Designing a minibinder against a Lutibacter NifB/NifX family protein

The target was the NifB/NifX family molybdenum-iron cluster-binding protein from Lutibacter.

Target sequence: MKTIITSTGNDTKSQFDLRFGRAPYFCLIDDNNLDEIEFHNNYFPYSNNKAGVSAAEKALNLKVGKIISGEFGHQAKEVLDNNNVQIVMINNENCTVAEIIDRLKNNENLSKLISN

Starting minibinder: SLSLIEQLKSLIEFAEENEKYVKKDPKNYKEDIKILKSFVKRLEKSGISEKEQEKKVQKDEKIKNIISLIQNGRYYKLENEDDNQ

In silico complex, binder last:
Amino acid sequence: MKTIITSTGNDTKSQFDLRFGRAPYFCLIDDNNLDEIEFHNNYFPYSNNKAGVSAAEKALNLKVGKIISGEFGHQAKEVLDNNNVQIVMINNENCTVAEIIDRLKNNENLSKLISN
Amino acid sequence: SLSLIEQLKSLIEFAEENEKYVKKDPKNYKEDIKILKSFVKRLEKSGISEKEQEKKVQKDEKIKNIISLIQNGRYYKLENEDDNQ
Repeated sequence: MKTIITSTGNDTKSQFDLRFGRAPYFCLIDDNNLDEIEFHNNYFPYSNNKAGVSAAEKALNLKVGKIISGEFGHQAKEVLDNNNVQIVMINNENCTVAEIIDRLKNNENLSKLISN
Repeated sequence: SLSLIEQLKSLIEFAEENEKYVKKDPKNYKEDIKILKSFVKRLEKSGISEKEQEKKVQKDEKIKNIISLIQNGRYYKLENEDDNQ
């Protein structure tokens, strides 16, 4: 499974973007190897008033199990919940994508500790 | 790299930040955070090694369940629909 972090730019030095539907980039991470990092464009035309749903469908096509962002619309949350995608909300606009990846590495350690 | 206690404190901070997005059973969620905080405080006071701290976590099914709930929780922000525009 993979994890998405919403990003203002196409590298890990970029700022975390709180907006799920309108963030210009998805940072895609392999849950089994957190050093395997890809960036995908998440641009939708201004006329698309369902950007959150469109972004959710794009995320599903990328085979994600978890999405880290700050703001999700109700319909986007419903699409993701119906497909068993974990939503992780971080309300801190002052961190980089790299800092969030470091948080994922720490969470992986806790997950291994509590696993049977 | 963070110590086990630092990792647990970071998880607690995340849980507190997201408590307002928990719509189902928020009283139990708040109580679970308190239980985890108390557990971490006891680990700190004990002065035991990180390996012994790990064993205490692994033996405590309630603490493991709380950690799992926080890590795997689904959080909603229903009052903000603007990202669909």

All structures and binding effects described here were predicted by computation, and none was measured.

1. With Q71I, G73P and D82N in place, predicted binding was stronger than for the starting design, and this variant became the incumbent. The binder's Q71 had hydrogen-bonded to target Q86, N107 and S111, whereas isoleucine lay against N107, L110 and S111. Binder P73 and N82 only grazed the target, and R74 lost its salt bridge to target D81. Nonpolar contact near L110 may have helped, but the replacements were not separated.

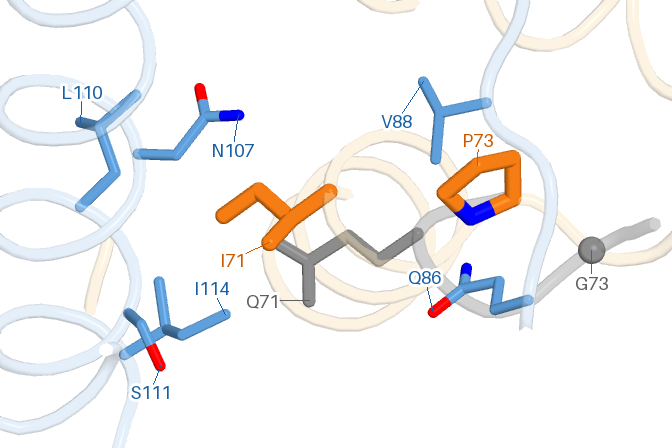
Q71I and G73P near target Q86, V88, N107, L110 and S111, with old side chains gray, new ones orange and target residues blue. Throughout, dashed lines are the polar contacts of just the one model drawn; some don't hold up in repeat predictions, and the text doesn't count them.

2. When I71Y, L78M and N84D were applied, predicted binding fell sharply, and the variant could not be placed reliably on the target. Binder L78 had rested on target M89, and N84 had only brushed R22. Tyrosine may have been too bulky for the spot I71 occupied, though there were no dependable new contacts to check this against.

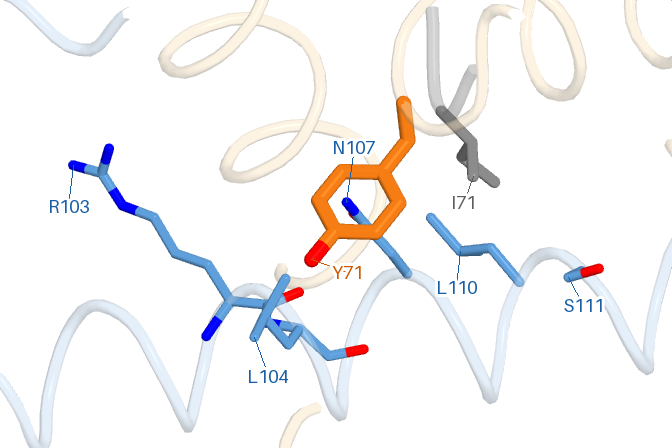
I71Y laid onto the earlier design's pose, beside target R103, L104, N107, L110 and S111.

3. Assessed with Q7D, Y21F and I71S, the binder was predicted to fall far short of the incumbent. Its D7 still met target N106 and L110 but lacked the backbone hydrogen bond to N106, while F21 touched M89 as well as N91. Serine at 71 gave up L110 and S111 and scarcely reached N107, making lost packing there a plausible cause.

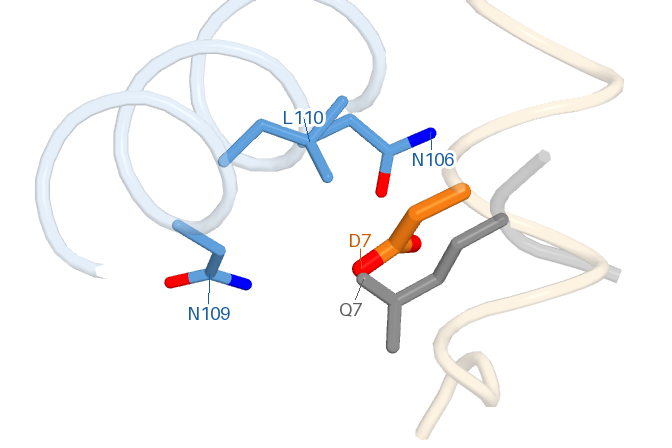
Q7D beside target N106, N109 and L110.

4. The computed verdict on Y21D, E54I and Y76I was steady binding, and the incumbent stayed. Binder Y21 had leaned on target N91, which aspartate only skimmed. Isoleucine at 54 kept the contact with target L113, and position 76 made no lasting contact either way. In this pose the tyrosine at 21 seemed dispensable, unless another replacement offset its loss.

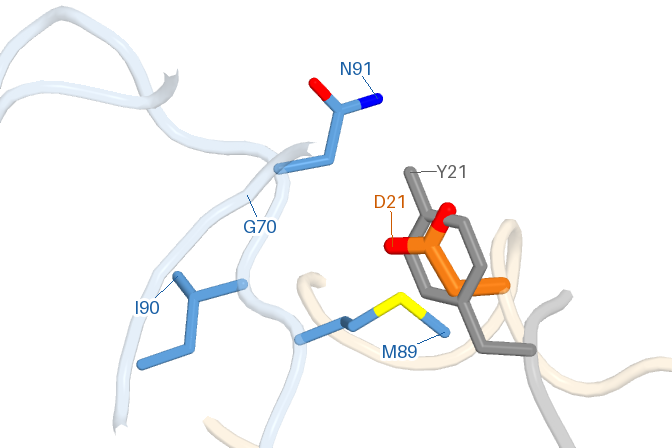
Y21D near target G70, M89, I90 and N91.

5. F14Q improved predicted affinity and was carried forward. In the binder's first helix, phenylalanine had sat against target V88 and I90; glutamine instead lay along R103 and hydrogen-bonded to N107. Binder E17 also gained contact with target N92, and N80 and N82 found hydrogen bonds to target G70 and E71. A flexible amide apparently suited the polar surface around R103 better than the ring did.

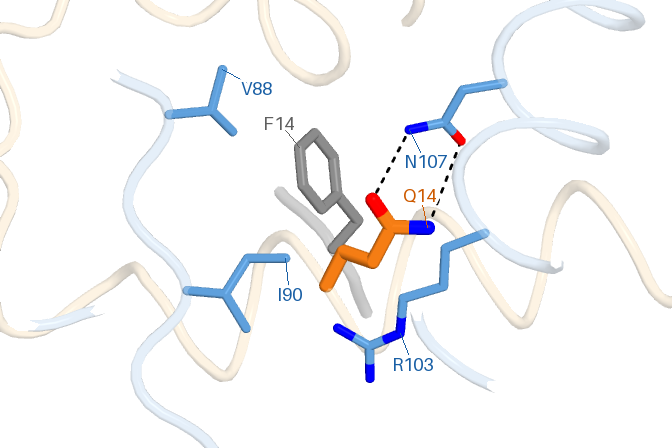
F14Q among target V88, I90, R103 and N107.

6. With Q14N in place, modelled binding was weaker than for the incumbent. Asparagine touched and hydrogen-bonded to target R103, but the bond to N107 went, along with the contacts that binder E17, N80 and N82 had just gained. The amide alone was evidently not enough, and glutamine's extra methylene probably allowed a better fit.

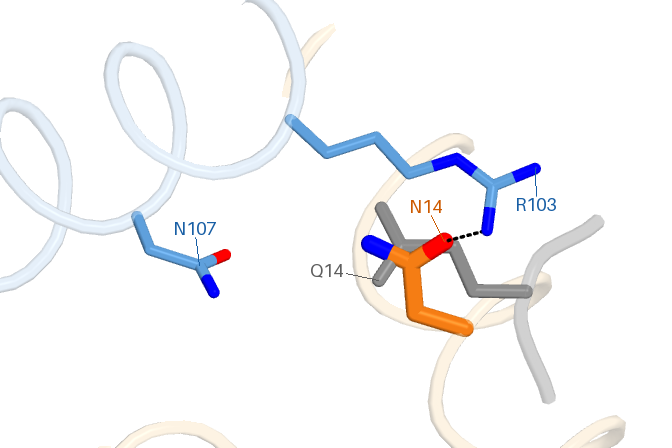
Q14N beside target R103 and N107.

7. Applying E17K and Y21N lowered predicted binding. Binder E17 had formed a salt bridge with target R103 and a hydrogen bond with N92; lysine lost both and put a positive charge beside the arginine. Asparagine at 21 lost the tyrosine's hydrogen bond and packing with target N91, and the pose shifted. Since a small residue at 21 had been tolerated in step 4, charge repulsion was the likelier culprit.

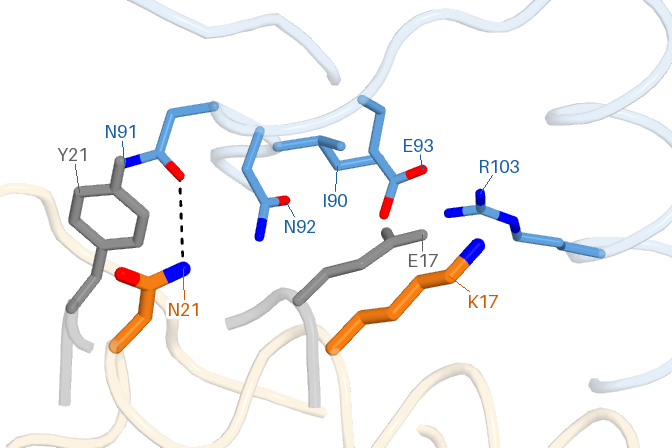
E17K and Y21N near target I90, N91, N92, E93 and R103.

8. Tested with L8V and E17L, the binder was predicted to underperform the incumbent by a wide margin. Its V8 still reached target L110, but L17 made no lasting contact in place of the glutamate's bonds to N92 and R103. The binder moved, and its E54 and V57 came off target L113. Either the shorter side chain at 8 or the lost anchoring at 17 could have been responsible.

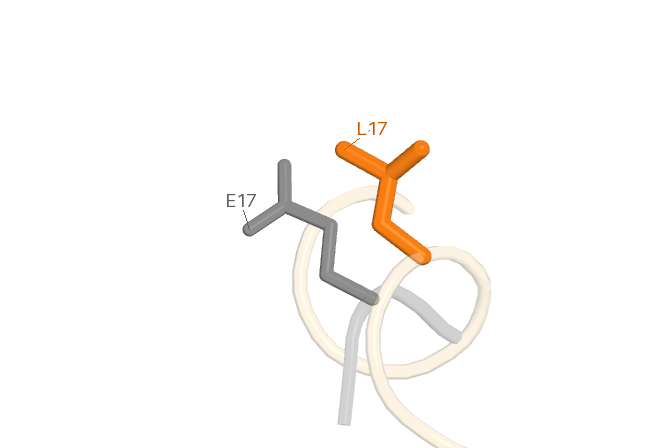
E17L with the old binder laid onto the new pose, where no target residue is close enough to be drawn.

9. For S10V, E54Q and D83E, the predicted verdict was no real change, and none was kept. Binder V10 made firmer contact with target N106 than serine had, Q54 stayed against L113, and E83 gained a hydrogen bond to the backbone of H74. Meanwhile, binder Q14 lost its bond to target N107. The gains may have been minor, or cancelled by that loss.

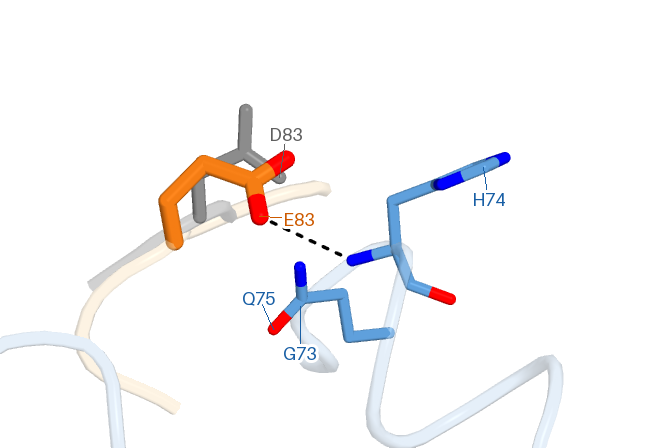
D83E near target G73, H74 and Q75.

10. E54N with I71Y greatly diminished predicted affinity, and no trustworthy pose emerged. Binder E54 had touched target L113, and I71 had touched N107. Position 54 had already accepted isoleucine and glutamine, whereas tyrosine at 71 had also accompanied the collapse in step 2. Suspicion therefore fell on the tyrosine, although it had not been tested alone.

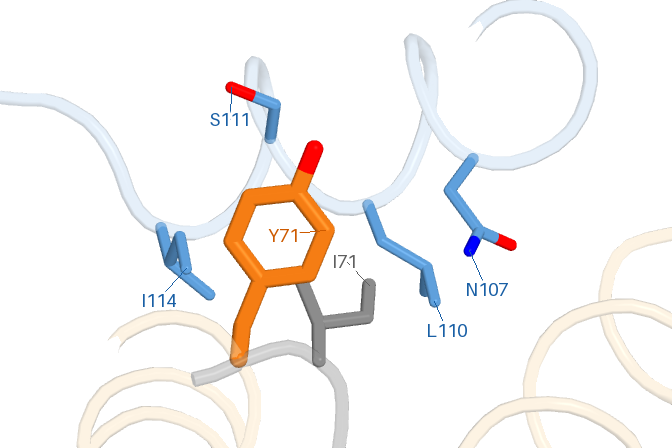
I71Y beside target N107, L110, S111 and I114.

11. With E17W and E19K in place, predicted binding was stronger, and this variant became the incumbent. Tryptophan gave up the salt bridge to target R103 and lay against both R103 and I90, while binder position 19 had no lasting contact before or after. The pose shifted: binder Q14 hydrogen-bonded to R103 instead of N107, and Y21 paired backbone to backbone with target N91 and touched N92. A broad indole can cover both an aliphatic side chain and an arginine, which plausibly explained the gain, though an indirect contribution from K19 remained possible.

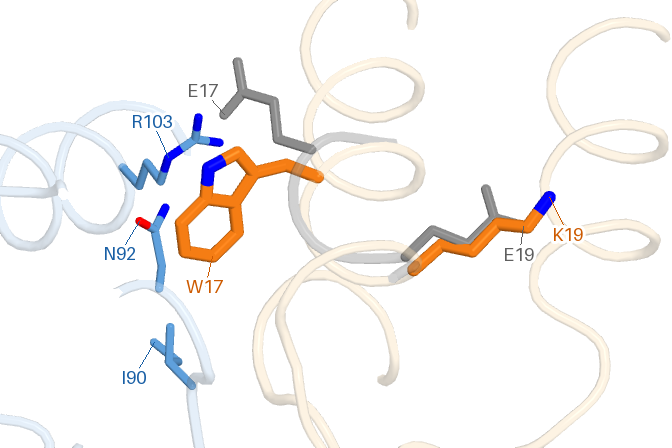
E17W and E19K near target I90, N92 and R103, with the old binder laid onto the new pose.

12. When Q14F and W17S were introduced, computed binding dropped steeply. Binder F14 touched target R103 without the glutamine's hydrogen bond, and S17 left I90 and R103, merely brushing N91. The pose moved, breaking the backbone pairings of binder Y21 with target N91 and binder K23 with target M89. This suggested that the side chains at 14 and 17 helped hold those backbones in register.

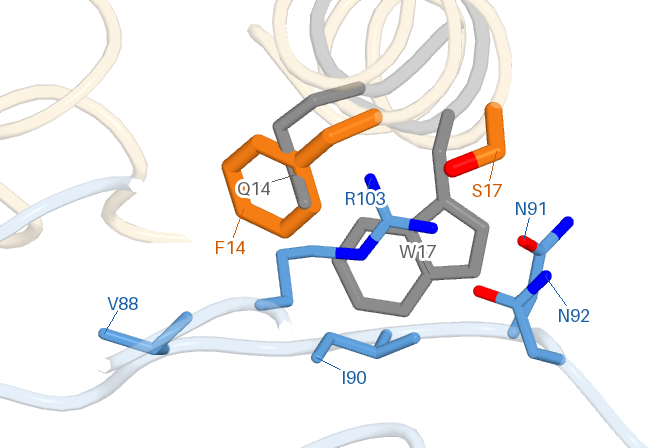
Q14F and W17S near target V88, I90, N91, N92 and R103, with the old binder laid onto the new pose.

13. Assessed with Y21R alone, the binder was predicted to do far worse than the incumbent. Arginine settled on target M89, abandoning the tyrosine's contacts with N91 and N92. In the shifted pose, both backbone pairings were lost, as was the bond from binder Q14 to target R103. Unlike in step 4, the tyrosine now seemed important, perhaps because the pose adopted in step 11 relied on it, or because arginine was especially ill suited.

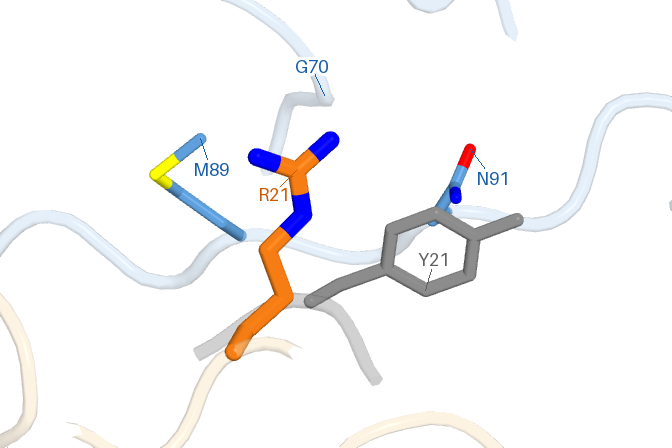
Y21R near target G70, M89 and N91, with the old binder laid onto the new pose.

14. The computed verdict on L8Y, Y21F and P73A was much worse binding. Binder Y8 kept contact with target L110, and A73 kept the backbone hydrogen bond to Q86. F21, however, left target N91 and N92 for M89, and binder Q14 and W17 both lost R103. The resemblance to step 13 pointed toward position 21, although extra bulk at 8 or a more flexible loop at 73 could also have mattered.

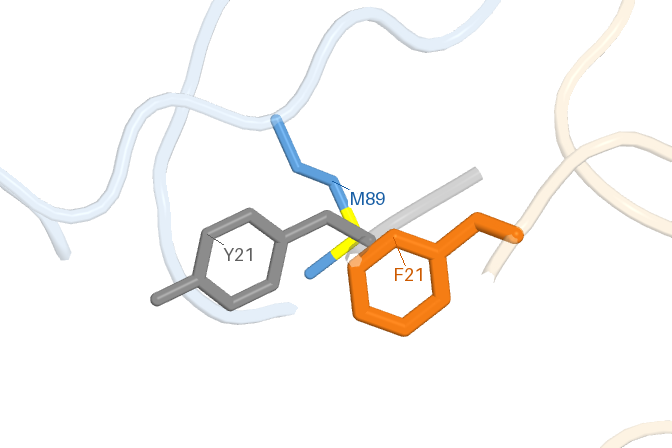
Y21F beside target M89, with the old binder laid onto the new pose.

15. Q58P left predicted affinity about level with the incumbent's and was not adopted. In the binder's third helix, glutamine had touched target L113 and hydrogen-bonded to its backbone. Proline kept only the packing, so the hydrogen bond appeared to contribute little.

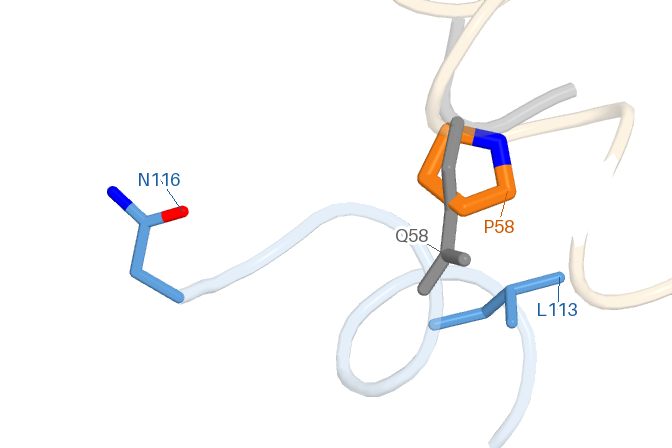
Q58P near target L113 and N116.

16. With K24G in place, modelled binding was about the same, and the incumbent stood. This binder loop lysine had sat near the like charge of target K77, whereas glycine made no lasting contact. Any repulsion was probably weak, as it often is between flexible lysines that can turn toward water.

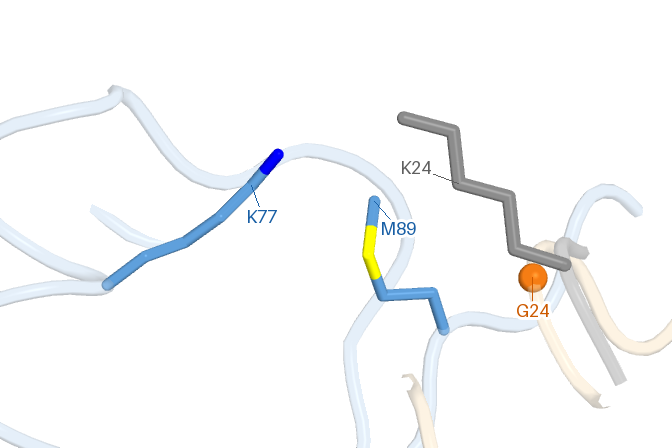
K24G near target K77 and M89.

17. When Y75R was applied, predicted binding stayed flat, so it was set aside. Arginine retained the tyrosine's contact with target I87, reached M89 and formed a salt bridge with D81. It also came close to target K77, so attraction and repulsion may have roughly cancelled.

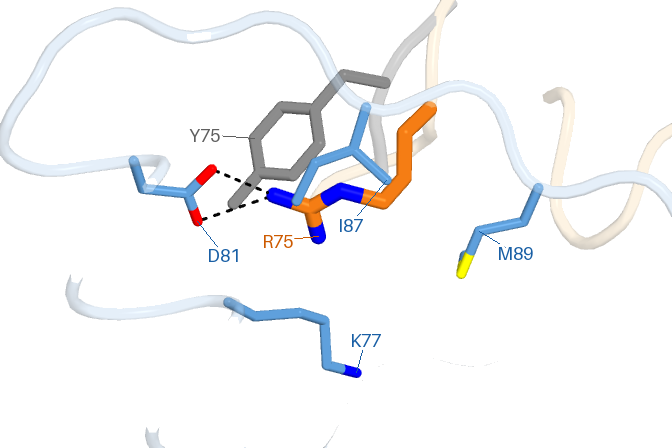
Y75R among target K77, D81, I87 and M89.

18. Assessed with E54Y, the binder was predicted to perform like the incumbent, which was retained. Tyrosine lay against target L113 as glutamate had, while binder L4 lost its contact with that leucine and Q58 lost its hydrogen bond to it. As with isoleucine and glutamine earlier, position 54 appeared to be undemanding.

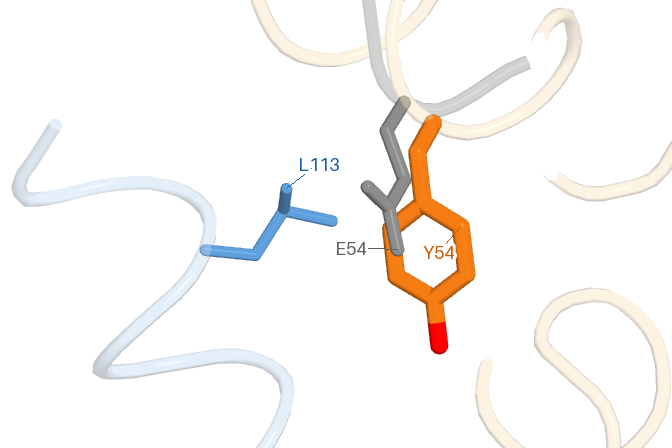
E54Y beside target L113.

The best design was the incumbent from step 11, carrying F14Q, E17W, E19K, Q71I, G73P and D82N. It was predicted to bind far better than the starting design, and its interface was modelled with confidence.

Final minibinder: SLSLIEQLKSLIEQAEWNKKYVKKDPKNYKEDIKILKSFVKRLEKSGISEKEQEKKVQKDEKIKNIISLIINPRYYKLENENDNQ

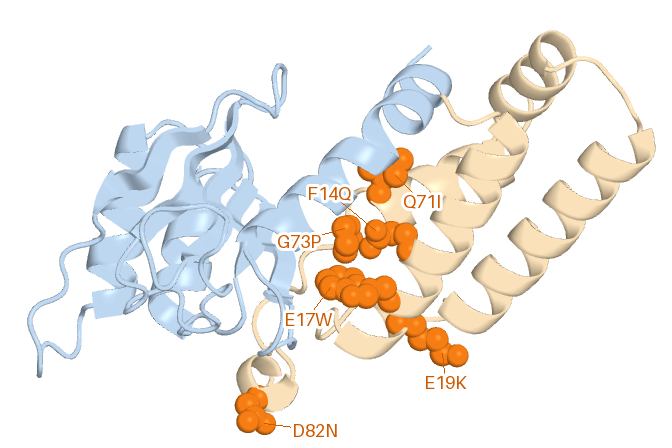
The whole final complex, with the target pale blue, the binder pale orange and the side chains that differ from the start as orange spheres.

The predictions favor a binder that covers the target's helical L110, L113 and I114 with largely nonpolar contacts. Here, binder L4, Q7, L8, L11, V57, K64 and I67 supplied much of that cover, though few of them were varied. At binder position 71, facing target N107, L110 and S111, the preference appears to be a medium-sized hydrophobic residue such as isoleucine, since every variant with tyrosine or serine there did far worse.

Around target R103 and I90, the predictions favor glutamine at binder position 14 over phenylalanine or asparagine, and a broad aromatic such as tryptophan at 17. Lysine, leucine and serine at 17 all came with losses, albeit alongside other replacements. In the final pose, tyrosine is favored at 21, with the backbones of binder Y21 and K23 paired to target N91 and M89. Arginine is to be avoided at 21, and phenylalanine is suspect. Binder positions 24, 54, 58 and 75 look permissive, and adding a salt bridge or removing a like charge among them brought no predicted gain.